The target is an HMA domain-containing protein from Mesangiospermae.

Target sequence: MKQKVVLKVAMNCEKCRSEALQVAAGQAGVDSVALDGKEKEKVVVIGDFDAVKLTNNLRKKVGATEILTLGKHN

Starting nanobody, numbered sequentially along the chain: EVQLVESGGGLVQPGGSLRLSCAASGFSFEEYDYIGWVRRAPGKGEELVARILPPLGDTSYADSVKGRFTISADISKNTAYLQMNSLRVEDTAVYYCAKEPLPTDDEEEPETYWGQGTLVTVSS

The predicted pose of the binder on its target:
């Protein structure tokens, strides 16, 4: 079942944003990853993945992370 | 049918403690719902006291209760708790358990569910 999750991630540098994309893209079941938001503070993830595991991985490797929206992806 | 059943209210002296429980049915705490406690005191509006997102364990608290109250959840029991310590007279209120889903990207308004409330009275 595919889902779209938007996460706010504390990313205050370009290296941090690149790491966030790499962490999300490496998560099993992820189909696509993109940055979003005026200051590129959001990570948009689409796929059939474990949202809790992804959030915890981002918290461990990148910075403070909060799920903003979560829903089915058509 | 979503149901939230509060328990644990009562009369307690200032400085005392109470533990409120919110037993949920009709949905699972494994779902991405905020579970929170809202209180309503006579002559005052509603105040969100605390909330938790059980799958992640994220919590937040009103400034008026930080350091005194602790929200927790037991996913296996589908139950949330509010541990209230160092109670004050101004904590006297009806405490409601509330459920609010995370919003979706398609801007659908989430539906909030409330319990019937449990009365906490802090008095000498």

All structures and effects on binding described here are computed predictions, not measurements.

Problem: Round 1 makes the change L56→V in the starting nanobody's CDR2, where leucine rests against target V52, T55 and I67. How does valine compare?

Solution: The change is predicted to diminish binding greatly, and no reliable bound structure emerges. In this setting, the shorter side chain may cover the patch too poorly. The starting design remains the current lead.

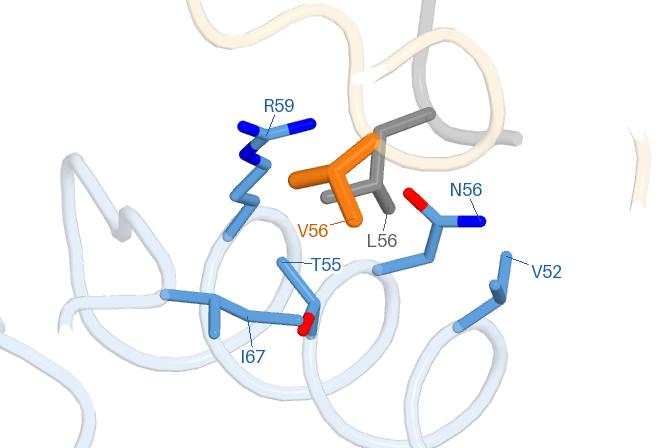
Binder L56→V beside target V52, T55 and I67, with the old side chain gray, the new one orange and target residues blue. Here and below, any dashes link polar atoms that lie close in one sampled model; the text counts only contacts that most of the models share.

Problem: Round 2 tries G57→A in CDR2, where glycine has no lasting contact with the target. What does adding a methyl group do?

Solution: Predicted binding is about the same, and the change is not kept. Alanine also makes no consistent contact, so the loop probably has room for it.

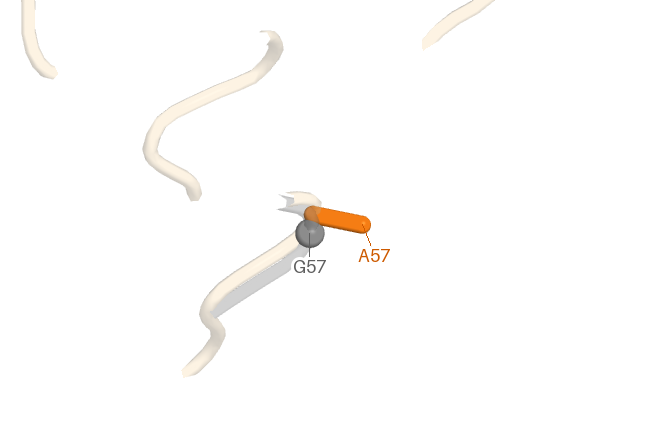
Binder G57→A, with no target residue near enough to draw.

Problem: Round 3 pairs P103→I with E107→Y in CDR3. Binder P103 forms a backbone-to-backbone hydrogen bond with target L70, while binder E107 has no regular partner on the target. What follows?

Solution: This variant is expected to be a much weaker binder and is dropped. It cannot be placed confidently on the target. Proline's ring may hold the loop in shape for the hydrogen bond, though the two changes are not separated.

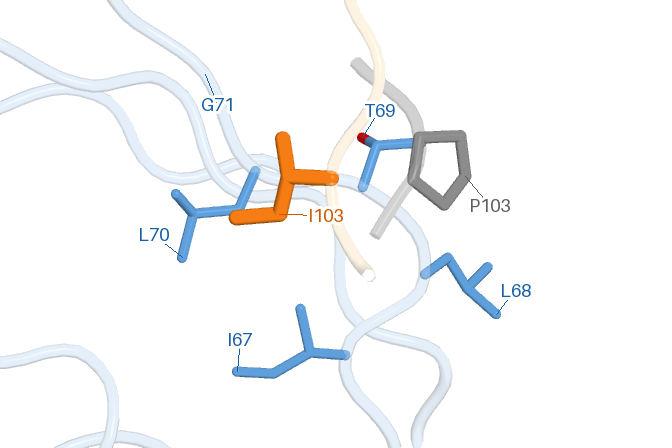
Binder P103→I alongside target I67 through G71.

Problem: Round 4 combines L56→N and T104→L. Binder L56 lies against target V52, T55 and I67, and T104 in CDR3 grazes target T69, L70 and G71. How does the pair fare?

Solution: Together they are predicted to diminish binding sharply, so the current lead stands. No convincing complex forms in the model. Polar asparagine plausibly suits the largely nonpolar patch poorly, but the new leucine could contribute too.

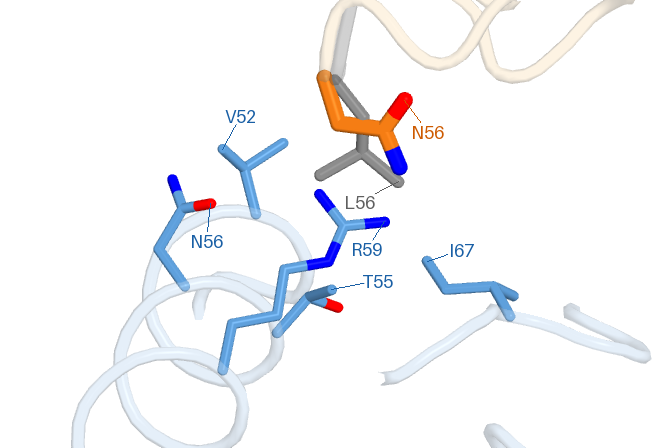
Binder L56→N near target V52, T55 and I67.

Problem: Round 5 introduces Y32→S and P103→T. In CDR1, Y32 contacts target V52, I67 and L70 and hydrogen-bonds to the V52 backbone; binder P103 bonds to the target's L70 backbone. What is the effect?

Solution: A far weaker binder is expected, and neither change is kept. Its position on the target is uncertain. Serine lacks the ring that covers those hydrophobic residues, and threonine may loosen CDR3; either could be responsible.

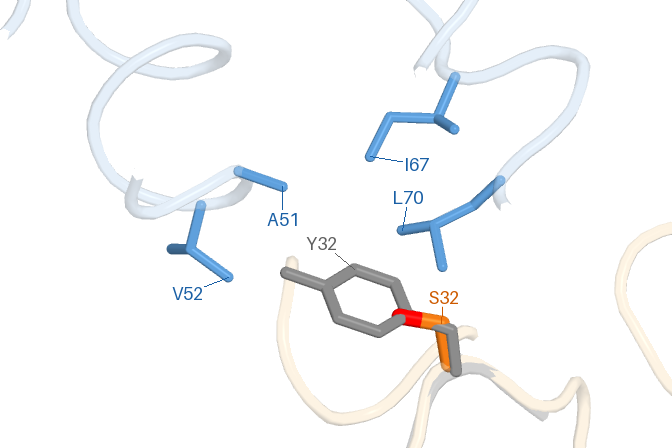
Binder Y32→S with target A51, V52, I67 and L70.

Problem: Round 6 brings L56→P, L102→F and T104→V. Binder L56 meets target V52, T55 and I67; in CDR3, L102 leans on target I67 and T104 skims target T69 through G71. What happens?

Solution: The trio is predicted to diminish binding severely and is discarded. No dependable binding mode is found. Proline might distort CDR2, or phenylalanine might crowd target I67, but no single change can be blamed.

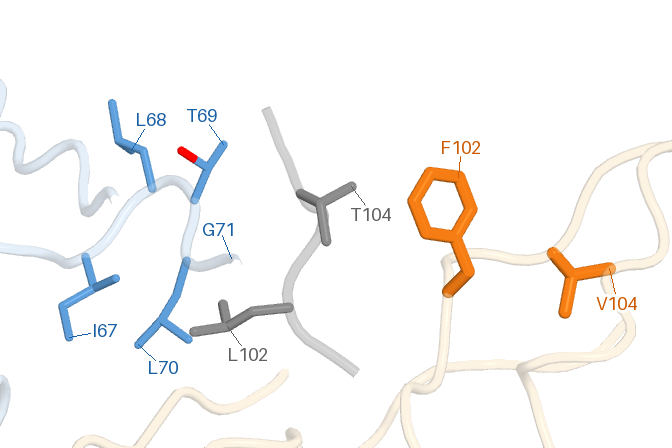
Binder L102→F and T104→V beside target I67 through G71.

Problem: Round 7 tests Y32→F with P55→I. Binder Y32 touches target V52, I67 and L70 and hydrogen-bonds to the V52 backbone, while P55 in CDR2 only brushes target V52. How does binding respond?

Solution: The pair is predicted to boost binding, and this variant becomes the current lead. Binder F32 loses the hydrogen bond but keeps the nonpolar contacts and adds target A51, while binder I55 settles against target V52. Fuller hydrophobic coverage is a likely reason, although neither change is tested alone.

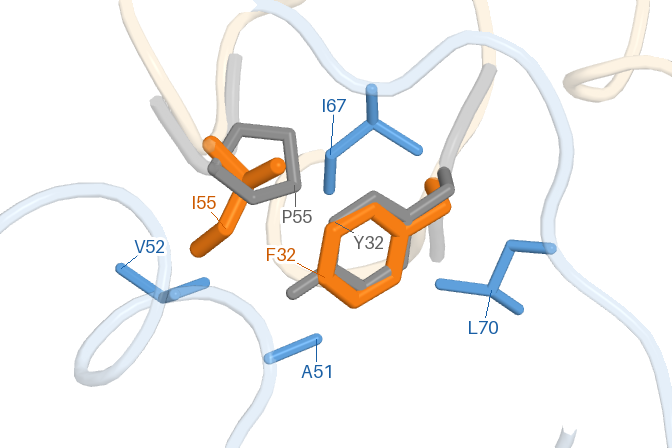
Binder Y32→F and P55→I with target A51, V52, I67 and L70.

Problem: Round 8 applies I55→F, L56→G and T104→S. Binder I55 sits on target V52, binder L56 on target V52, T55 and I67, and binder T104 lightly touches target T69 through G71. What results?

Solution: The variant is expected to be a much weaker binder, so the current lead is unchanged. Its bound arrangement is unresolved. Glycine removes a nonpolar side chain and adds flexibility, a plausible cost, though the other changes may share the blame.

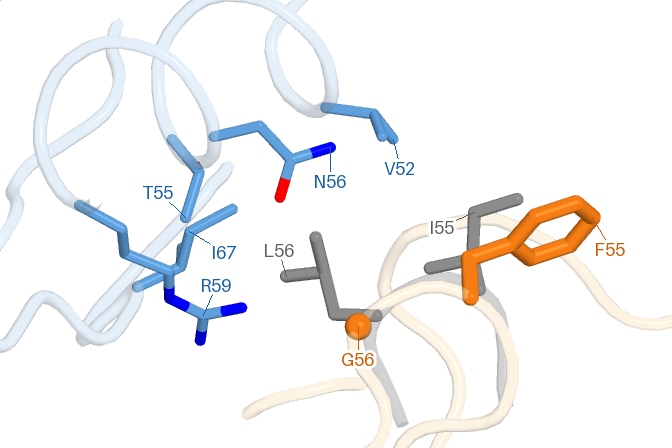
Binder L56→G and I55→F near target V52, T55 and I67.

Problem: Round 9 makes the single change D58→Q in CDR2, where aspartate forms a salt bridge with target R59. What does a longer, neutral side chain do?

Solution: Glutamine is predicted to boost binding and joins F32 and I55 in the current lead. The salt bridge is gone, but binder Q58 lies against target E66 and hydrogen-bonds to the target's I67 backbone. The backbone of binder L56 also gains a hydrogen bond to target R59. These bonds probably seat CDR2 more securely, and removing a negative charge near target E66 may help.

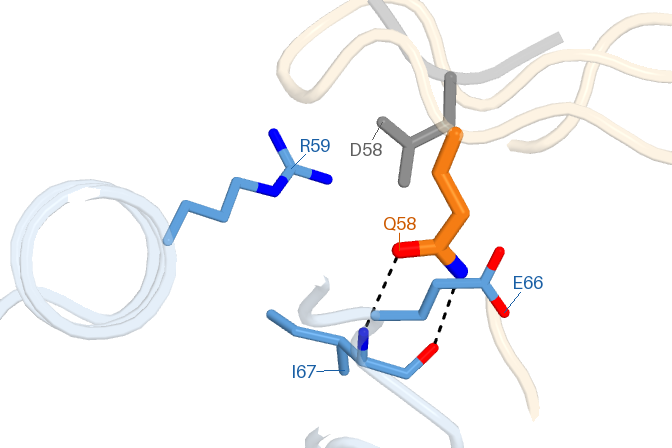
Binder D58→Q with target R59, E66 and I67.

Problem: Round 10 combines Q58→D and T104→D. Binder Q58 engages target E66 and the I67 backbone, and binder T104 now rests on target G71. How do two aspartates fare?

Solution: They are predicted to diminish binding greatly and are not kept. No trustworthy complex is obtained. The variant differs from the round 7 design only by T104→D, which suggests that, beyond the loss of glutamine, a negative charge is poorly tolerated at binder position 104.

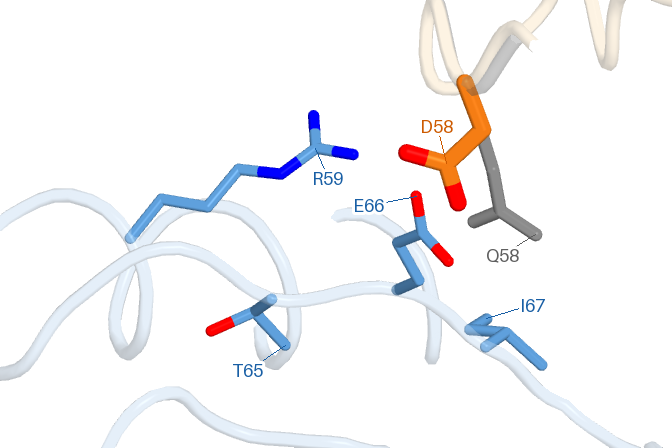
Binder Q58→D near target R59, T65, E66 and I67.

Problem: Round 11 tries E31→D, Y34→R and L56→V. In CDR1, E31 has no persistent target contact and Y34 just reaches target I67. Binder L56 touches target V52, T55 and I67, with a backbone hydrogen bond to target R59. What is the outcome?

Solution: Expected binding is essentially unchanged, and the current lead stays. Binder D31 and R34 make no steady contacts, while V56 preserves all of leucine's. The contrast with round 1 suggests that the changes adopted since then support CDR2 well enough for valine to serve.

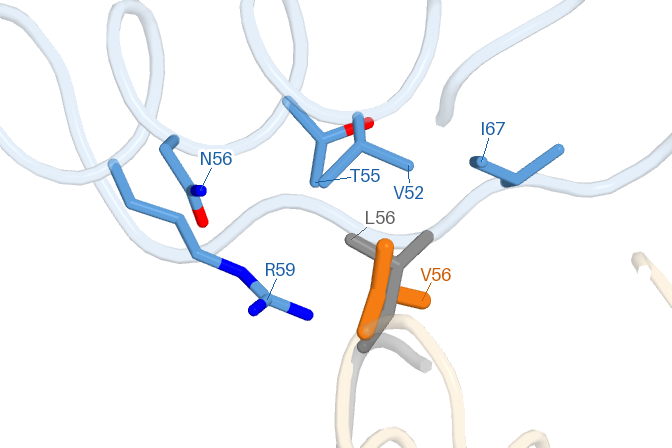
Binder L56→V with target V52, T55, R59 and I67.

Problem: Round 12 pairs L56→V with E108→P. Binder L56 contacts target V52, T55, R59 and I67, whereas E108 in CDR3 has no stable target partner. What do these changes do?

Solution: They are predicted to leave binding about level, and neither is adopted. Valine again keeps leucine's contacts, and binder P108 gains none. Binder D105 stops nestling against target K4 but retains its salt bridge there, which may be the more useful part of that interaction.

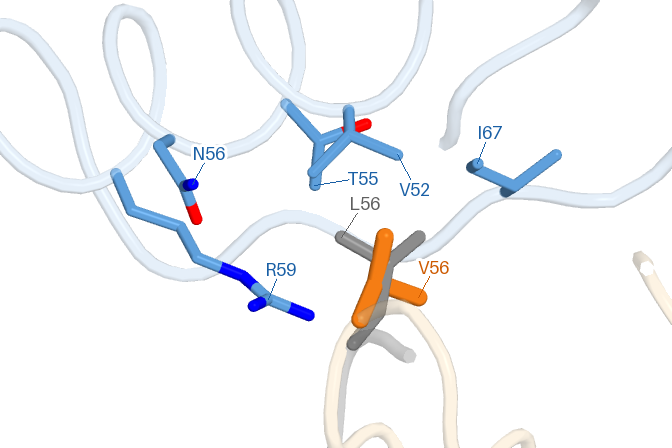
Binder L56→V beside target V52, T55, R59 and I67.

Problem: Round 13 introduces L56→I and P103→H. Binder L56 meets target V52, T55, R59 and I67, and binder P103 pairs its backbone with that of target L70. How does the variant compare?

Solution: It is expected to be a weaker binder and is set aside. Binder I56 loses contact with target T55. Binder H103 touches target L70 and G71 without the backbone bond, and binder D105 leaves target K4, salt bridge included, to lie against target K72. A shifted CDR3 is a plausible cause, though isoleucine may add to the cost.

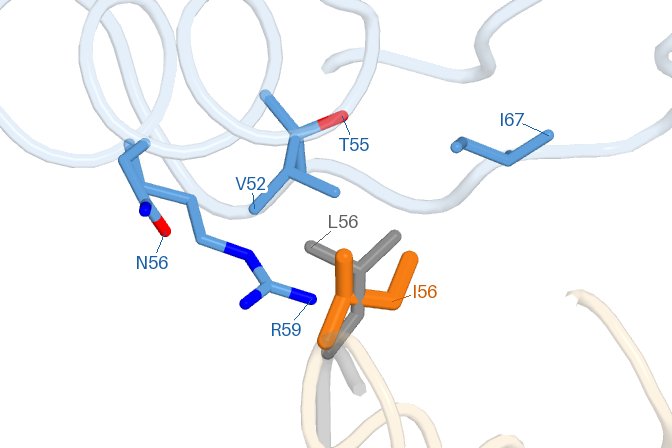
Binder L56→I near target V52, T55, R59 and I67.

Problem: Round 14 tests P103→T alone, at the binder residue whose backbone hydrogen-bonds to target L70. What does threonine do here?

Solution: The change is predicted to diminish binding, so proline stays. Threonine touches target L70 but lacks the backbone bond, and binder D105 loses both its close contact and its salt bridge with target K4. As in round 13, proline's rigidity seems to align this stretch of CDR3 with the target.

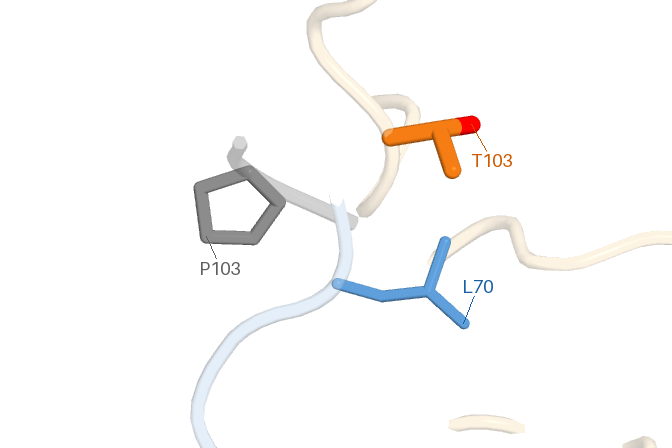
Binder P103→T next to target L70.

Problem: Round 15 combines L56→I and L102→K. Binder L56 contacts target V52, T55, R59 and I67, and binder L102 also presses on target I67. What follows?

Solution: A far weaker binder is expected, and the current lead holds. No credible bound structure emerges. Since the isoleucine variant in round 13 still has a defined position, lysine is the likelier cause, perhaps because it brings a charge against hydrophobic target I67.

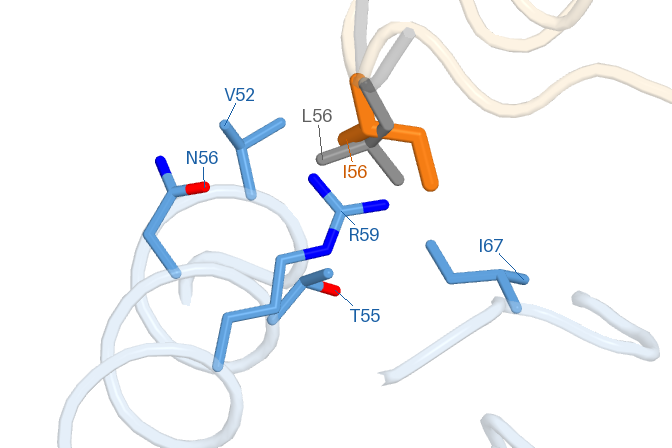
Binder L56→I with target V52, T55, R59 and I67.

Problem: Round 16 alters CDR2 with I55→P, L56→V and G57→A. Binder I55 now only grazes target V52, binder L56 contacts target V52, T55, R59 and I67, and binder G57 has no regular partner. What is the combined effect?

Solution: The three changes are predicted to boost binding, and all enter the current lead. Each new residue has the same contacts as its predecessor, while binder D105 sits less snugly against target K4 but keeps the salt bridge. The contacts do not explain the gain.

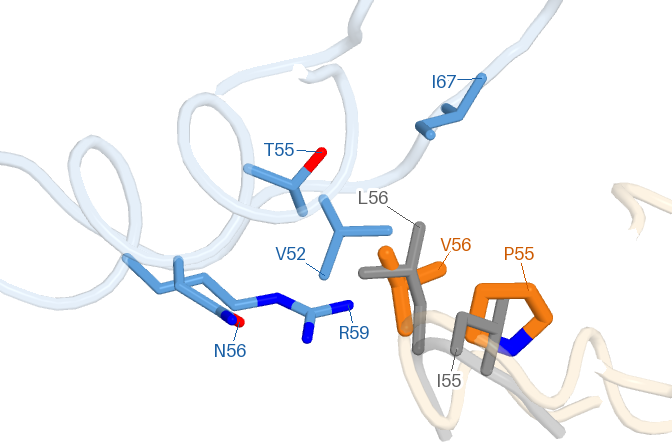
Binder L56→V and I55→P beside target V52, T55, R59 and I67.

Problem: Round 17 tries Y34→L and T104→L. Binder Y34 makes glancing contact with target I67, and binder T104 rests on target G71. How do two leucines fare?

Solution: This variant is expected to be a weaker binder and is not kept. Binder L34 has no lasting contact, and L104 only skims target L70 and G71. Leucine may fit beside the target strand less neatly than threonine, but the two changes are not separated.

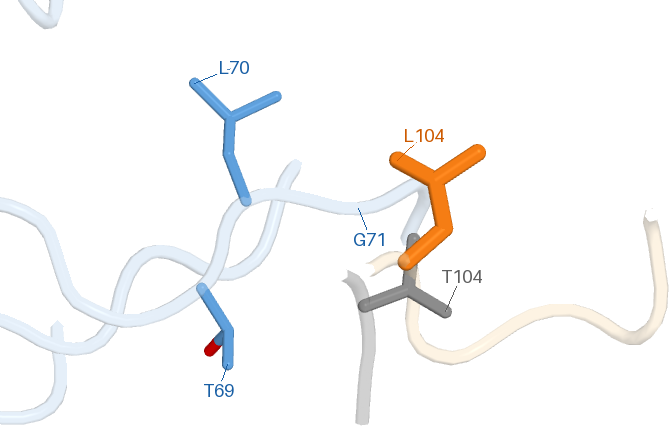
Binder T104→L with target T69, L70 and G71.

The best design comes from round 16 and carries Y32→F, L56→V, G57→A and D58→Q. It is expected to be a much stronger binder than the starting nanobody, with moderate confidence in the modelled interface.

Final sequence: EVQLVESGGGLVQPGGSLRLSCAASGFSFEEFDYIGWVRRAPGKGEELVARILPPVAQTSYADSVKGRFTISADISKNTAYLQMNSLRVEDTAVYYCAKEPLPTDDEEEPETYWGQGTLVTVSS

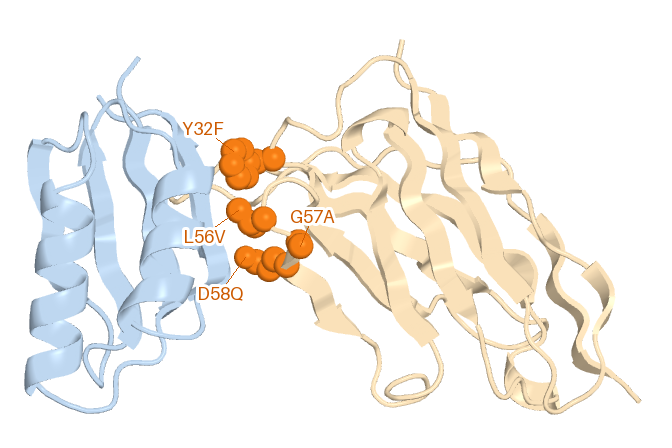
The whole final complex, with the target pale blue, the binder pale orange and side chains that differ from the start as orange spheres.

The predictions favor a binder that covers the target's hydrophobic surface around V52, I67 and L70 with nonpolar side chains: an aromatic ring at binder position 32, leucine at 102, and leucine or valine at 56. Valine is tolerated only in the designs that also carry F32 and Q58.

Around that patch, they favor well-placed polar contacts. Neutral glutamine at binder 58 reaches the target's I67 backbone, and the backbone of binder 56 bonds to target R59. In CDR3, proline at 103 pairs with the target's L70 backbone, threonine at 104 fits against target G71, and aspartate at 105 forms a salt bridge with target K4.

The predictions argue against replacing binder P103. Less certainly, because these changes come in combinations, they also disfavor serine at binder 32, asparagine, glycine or proline at 56, lysine or phenylalanine at 102, and aspartate or leucine at 104.